# Mutating a minibinder against a MOSC domain protein

The starting design is a helical, 72-residue minibinder set against a MOSC domain-containing protein from Alphaproteobacteria. All structures and changes in binding here come from computation, not measurement.

Target sequence: MPIIEAINITSKSDQETFYVKQAYLEKNKGIVNDRYYGNFKTKKEQVTLIDIEEIDSFNSSIGADIDHKDFRRNIIISGLKICEMIGERIKINDSILKIHEICQPCNYLQKKLNSPNLVKKLINKSGVRAEILSSGYIEVGSKIIKIK

Starting design: VSEDELSTMSPEERKERRKFLIAEARKKYGGVDSQGNPIFDERAREAYWANLQNPEMIRRFREAYRARLAAQ

Co-folded model of the target and the binder:
């Protein structure tokens, strides 16, 4: 059963993110109090999601224990291969998200690992960018439902 | 059945379950590269994903987890 395992946000792009237990997803805006709220280039970039299983696999593949929030994806989920759902929609409580595109590994993680070759193992596995189609609260433990 | 078993796990149990399932996948496809680094390749990753949905792996985890708690 797919669920939210963790949520993380930050008010400024040059700062570490922090865990929250609940967040408000606002249609066409993003996550309230997150760095990209109302400040995104396209509607595809309102919120990010990543499979905790891909984080665990990456850590295992390089013998690391990188904190899940340091992958800098807002919503960390389990039980659903989100990178295989491009073009599809999910529902979390009252919120509906459309999955738009793969979010490839970023320079932040490369700097933290001091090895650009290690992040190549995350290509096409490091999460997705999504659009918020319906506003709502989400929380750690919320069920994720695939919809048409 | 397996969905009911998962729904009763605490966050701590789910974390320990993921650790257990990583270890099971590593046993099947484990090893080290030429520099001694642990290998967790695409086969291990797919086994890990498959184990997460396998009802038998849920039961095995629960049994091991409860045995560990009873020994404390």

On the binder's first helix, Arg14 and Arg18 form salt bridges with target Glu5 and lie against target Ile3 and Ile52, respectively. Arg18 also pairs with target Asp56, which Ile22 touches, and Arg26 hydrogen-bonds to the backbone of target Ser60. In the binder's loops, Glu3 meets target Met1, and Phe40 covers target Ser57, Ser60 and Ser61.

On the binder's second helix, Tyr48, Trp49 and Leu52 surround target Glu53, while Glu42, Arg45 and Glu46 pair with target Lys125, Glu54 and Lys81, respectively. Each step mutates the working design, the best so far. Residues belong to the binder unless marked as the target's.

## 1. Glu3Asp and Leu6Phe

With Glu3Asp and Leu6Phe included, the binder is expected to track the working design closely. In the N-terminal loop, the shorter Asp3 lets go of target Met1, while Phe6 only grazes it, as leucine does. The Glu3 contact appears dispensable, and neither mutation is kept.

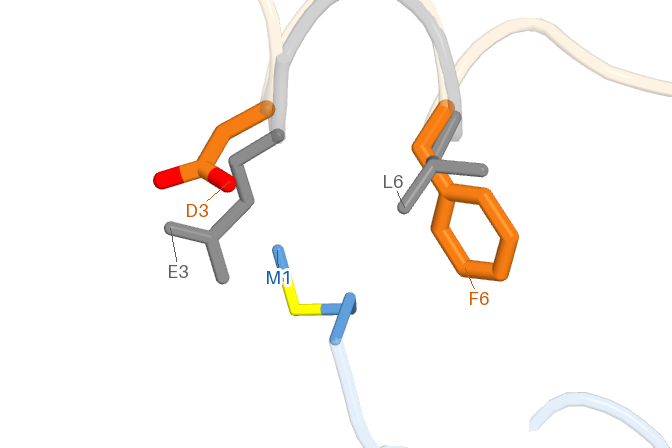
Glu3Asp and Leu6Phe near target Met1, with old side chains gray, new ones orange and target residues blue. The close-ups each come from a single predicted structure, whose polar contacts are dashed; the discussion ignores those that don't recur across predictions.

## 2. Phe40Leu and Trp49Tyr

The computed result for Phe40Leu with Trp49Tyr is much weaker binding. Beforehand, Phe40 covers the target serines, and Trp49 spans target Asp51, Glu53, Glu54, Leu80 and Lys81, hydrogen-bonding to Glu54. The mutant cannot be placed reliably. Smaller side chains may fill these sites poorly, but their effects are inseparable here, and both are dropped.

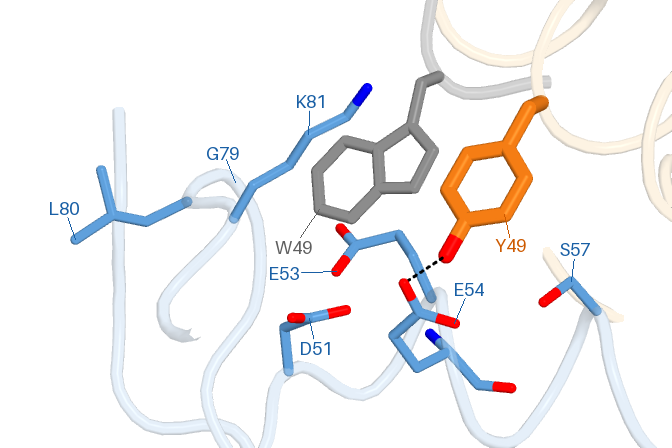
Trp49Tyr among target residues including Asp51, Glu53, Glu54 and Lys81.

## 3. Leu21Phe and Ser34Ala

The predicted effect of Leu21Phe with Ser34Ala is to strengthen binding. Neither position 21 in the first helix nor loop position 34 holds the target, before or after. Elsewhere, Leu6 gains contact with target Ile3 and Ser78, and Ser7 with target Lys143. The benefit may be indirect, through how the binder settles, and cannot be assigned to either mutation. Both enter the working design.

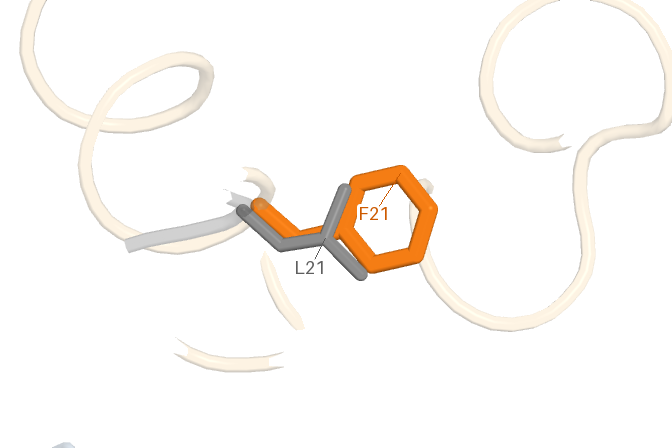
Leu21Phe, with no target residue close enough to draw.

## 4. Arg14Val and Glu42Lys

With Arg14Val and Glu42Lys, the modelled grip on the target is far worse. The original residues form salt bridges with target Glu5 and Lys125, whereas the mutant has no dependable pose. Valine cannot supply the first bridge, and lysine would face a like charge at the second, so either could be responsible. The pair is discarded.

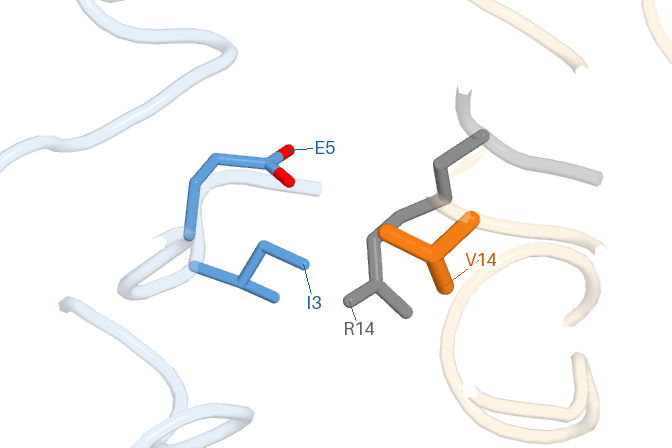
Arg14Val beside target Ile3 and Glu5.

## 5. Phe40Leu

Phe40Leu, compared with the working design, is predicted to reduce affinity sharply. Leucine retains target Ser61 but loses target Ser57 and Ser60, and Ser7 leaves target Lys143. This lone mutation suggests that hydrophobicity is not enough: a broad, flat ring probably lies over the small serines better than a branched chain does. Phe40 stays.

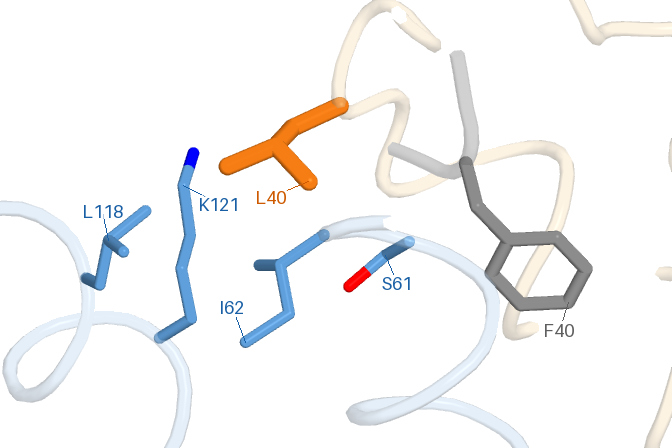
Phe40Leu with target Ser61, Ile62, Leu118 and Lys121, the old binder overlaid on the new pose.

## 6. Phe21Tyr and Ile22Leu

As long as it carries Phe21Tyr and Ile22Leu, the binder is expected to underperform the working design. Position 21 remains off the target, and Leu22 meets target Asp56 as isoleucine does. Arg26 gains a hydrogen bond to target Ser60, while Leu6 and Ser7 lose their contacts from step 3. Contacts at the mutated positions do not explain the decline. Neither mutation is retained.

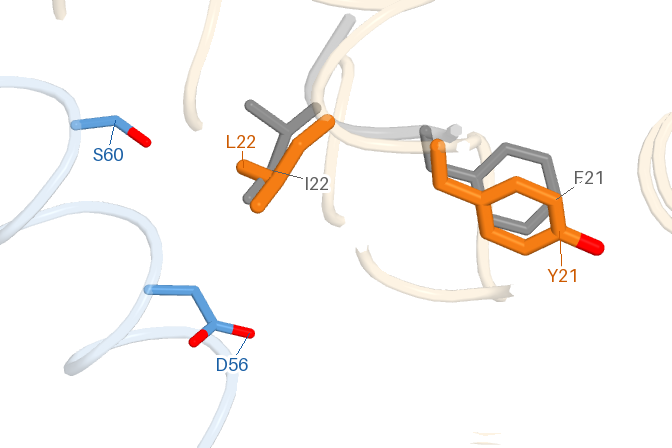
Phe21Tyr and Ile22Leu, shown with target Asp56 and Ser60.

## 7. Phe40Ser and Tyr48Asn

Computation gives weaker binding for Phe40Ser with Tyr48Asn. Ser40 leaves the target serines, and where Tyr48 rests on target Glu53, Asn48 only brushes target Glu53 and Ser57. The Leu6 and Ser7 contacts also go. However, Glu3 reaches target Met1, and Asp41 touches target Ser61 and pairs with target Lys121, perhaps cushioning the loss of both rings. The working design stands.

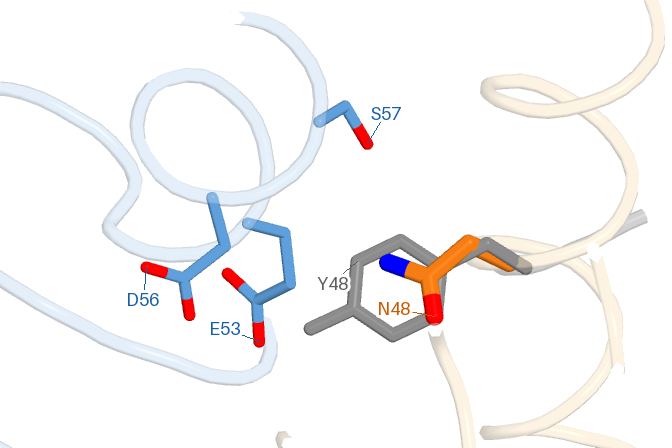
Tyr48Asn beside target Glu53, Asp56 and Ser57.

## 8. Glu5Met and Ser7Tyr

What Glu5Met and Ser7Tyr do to predicted binding is leave it about as it is. Met5 gives up a hydrogen bond to the backbone of target Met1, while the larger Tyr7 keeps target Lys143 and adds target Met1. These changes may cancel, or this loop may contribute little. Neither is carried forward.

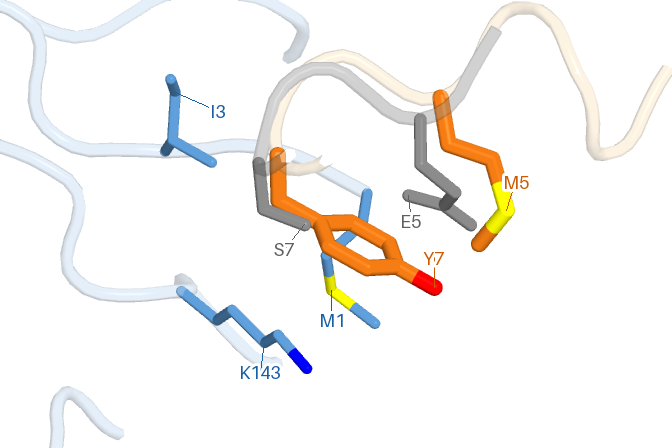
Glu5Met and Ser7Tyr with target Met1, Ile3 and Lys143.

## 9. Phe40Gly and Trp49Tyr

With Phe40Gly and Trp49Tyr, the binder is predicted to hold the target far less well. No trustworthy pose emerges. Glycine has no side chain to cover the target serines, and tyrosine may not match tryptophan's reach or its hydrogen bond to target Glu54. Because Trp49Tyr again accompanies a Phe40 mutation, its own cost is unknown. Both are set aside.

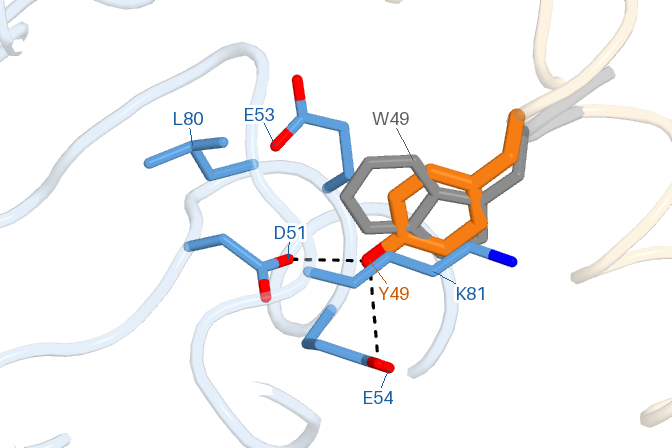
Trp49Tyr with target Asp51, Glu53, Glu54, Leu80 and Lys81.

## 10. Ile22Met and Phe40Leu

Relative to the working design, Ile22Met with Phe40Leu is predicted to lower affinity greatly. Position 22 moves from target Asp56 to target Ser57 and Ser60, while Leu40 makes no lasting contact. Methionine thus reaches part of the vacated patch, apparently without replacing what the ring provides. The pair is dropped.

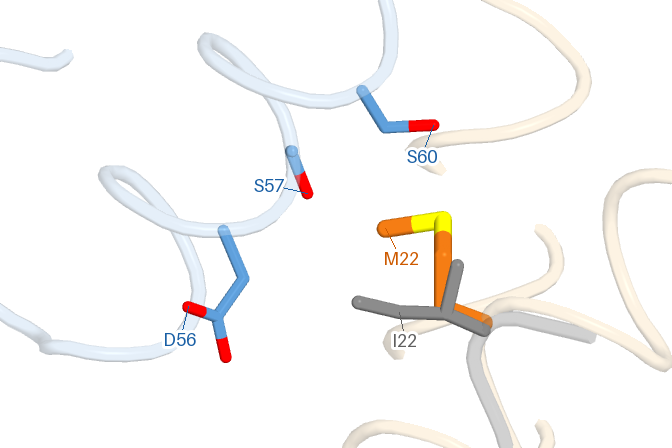
Ile22Met near target Asp56, Ser57 and Ser60.

## 11. Glu5Leu and Tyr48Phe

A binder carrying Glu5Leu and Tyr48Phe is expected to roughly match the working design. Leu5 trades the hydrogen bond to target Met1 for a glancing touch, and Phe48 stays against target Glu53. Ser7 loses target Lys143, and Trp49 loses target Leu80. The ring at position 48 seems to matter more than its hydroxyl. Neither mutation is adopted.

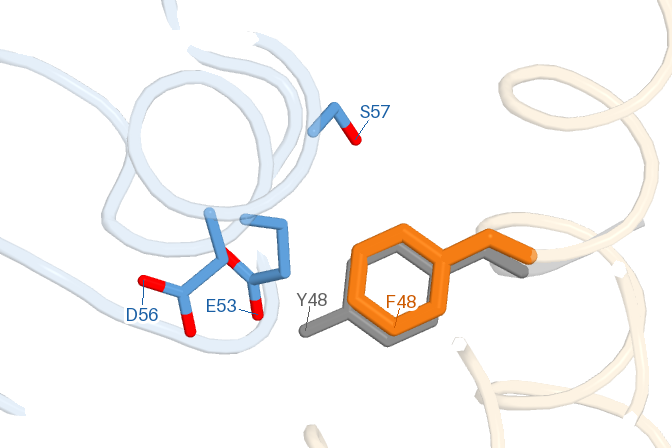
Tyr48Phe beside target Glu53, Asp56 and Ser57.

## 12. Phe40Ile and Leu52Phe

Much weaker binding is computed for Phe40Ile with Leu52Phe. The binder shifts, and Ile40 meets target Lys121 instead of the serines, while position 52 still touches target Glu53. Ile22 gains target Ser60, but Leu6, Ser7 and Arg14 each lose some packing. Losing the Phe40 ring is a likely cause, though added bulk at 52 may contribute. Both are discarded.

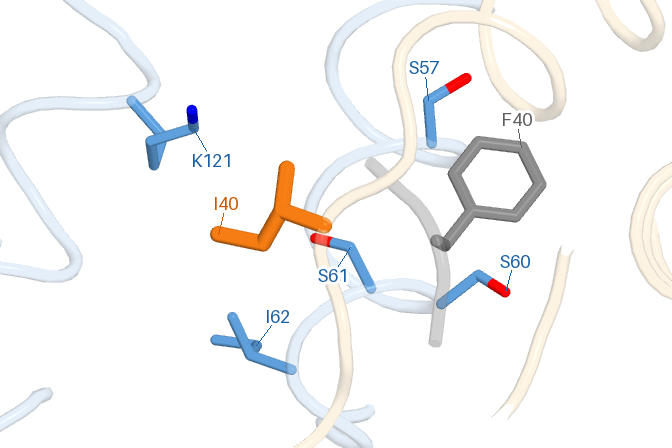
Phe40Ile with target Ser57, Ser60, Ser61, Ile62 and Lys121.

## 13. Phe40His and Leu52Asn

The modelled effect of Phe40His with Leu52Asn is to weaken binding greatly. His40 does not settle on the target serines, and Asn52 only skims target Glu53, where leucine rests against it. A smaller, polar ring seems a poor substitute for phenylalanine, although Leu52Asn may share the blame. Neither is kept.

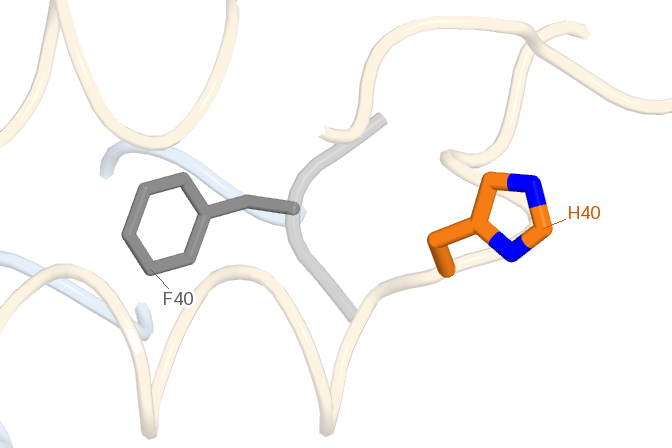
Phe40His, with the old binder overlaid on the new pose and no target residue near enough to draw.

## 14. Arg26Ala

With Arg26Ala, the predicted grip on the target is worse. Alanine cannot donate arginine's hydrogen bond to the backbone of target Ser60, which plausibly explains the decline. The N-terminal loop also rearranges: Glu3 gains a backbone hydrogen bond with target Met1, while Leu6 and Ser7 leave target Ile3 and Lys143. Arg26 stays.

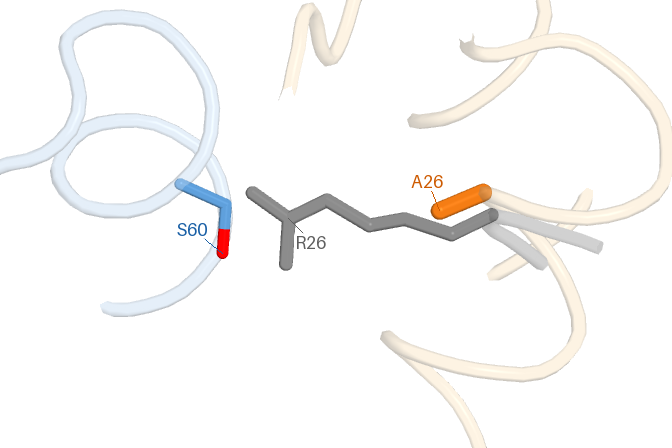
Arg26Ala beside target Ser60.

## 15. Asn51Leu

Asn51Leu, compared with the working design, is predicted to enhance affinity. Neither side chain makes steady contact with the target. Leucine favors helices more than asparagine does, so it may steady the second helix around Tyr48, Trp49 and Leu52. Ile22 gains target Ser60, while Leu6 and Ser7 lose target Ser78 and Lys143, suggesting those loop contacts are optional. The mutation joins the working design.

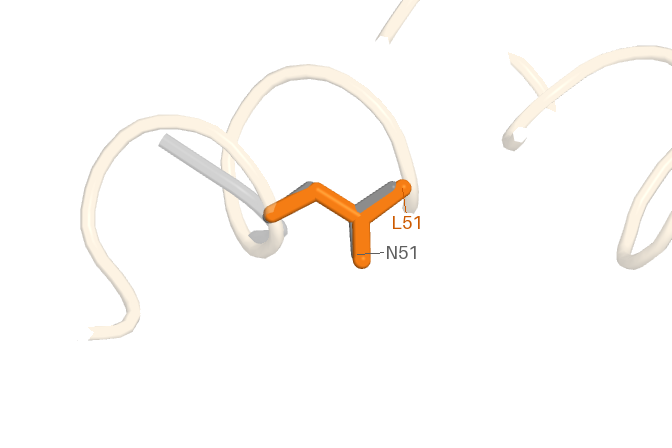
Asn51Leu, with no target residue within drawing range.

## 16. Arg17Ala and Glu63Ala

With Arg17Ala and Glu63Ala included, the binder is expected to outbind the working design. These positions, in the first and third helices, have no stable target contact before or after. Elsewhere, Glu5 hydrogen-bonds to the backbone of target Met1, which Ser7 now touches too. Alanine may support the helices, but the contacts do not establish a cause. Both mutations are kept.

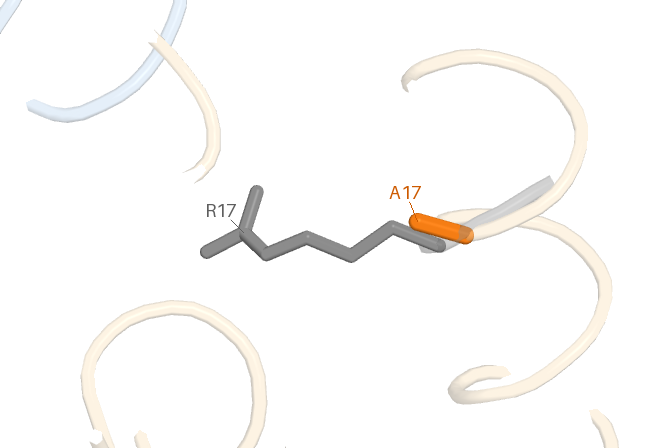
Arg17Ala, with no target residue close enough to show.

## The resulting design

The best design combines Arg17Ala, Leu21Phe, Ser34Ala, Asn51Leu and Glu63Ala. It is predicted to bind far better than the start, and its interface is modelled with confidence.

Final design: VSEDELSTMSPEERKEARKFFIAEARKKYGGVDAQGNPIFDERAREAYWALLQNPEMIRRFRAAYRARLAAQ

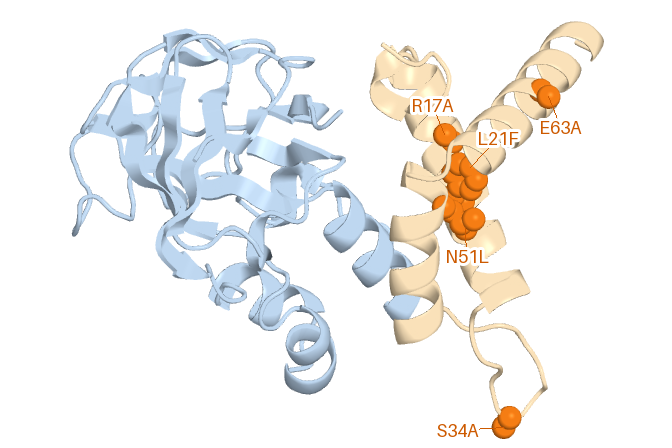
The whole final complex, with the target pale blue, the binder pale orange and side chains that differ from the start as orange spheres.

## What this target wants

The predictions favor phenylalanine at binder position 40, lying over target Ser57 and Ser60. Every variant replacing it fares worse, although only leucine is tried alone. They also favor Arg26 over alanine, even though its hydrogen bond is not among the final contacts.

Around target Glu53 and Glu54, the favored designs carry Trp49, Leu52 and an aromatic ring at 48, either tyrosine or phenylalanine. Ile22 lies against target Asp56. Complementary charges flank this patch: Arg14 and Arg18 face target Glu5, Arg18 also meets target Asp56, Arg45 pairs with target Glu54, and Glu42 with target Lys125. Support for these positions comes from paired mutations or modelled contacts alone.

The predictions argue against stripping the interface rings or disrupting those charge pairs, and show little to gain from the N-terminal mutations tried. They favor preserving the contact face while placing hydrophobic or helix-forming residues at selected positions that do not touch the target.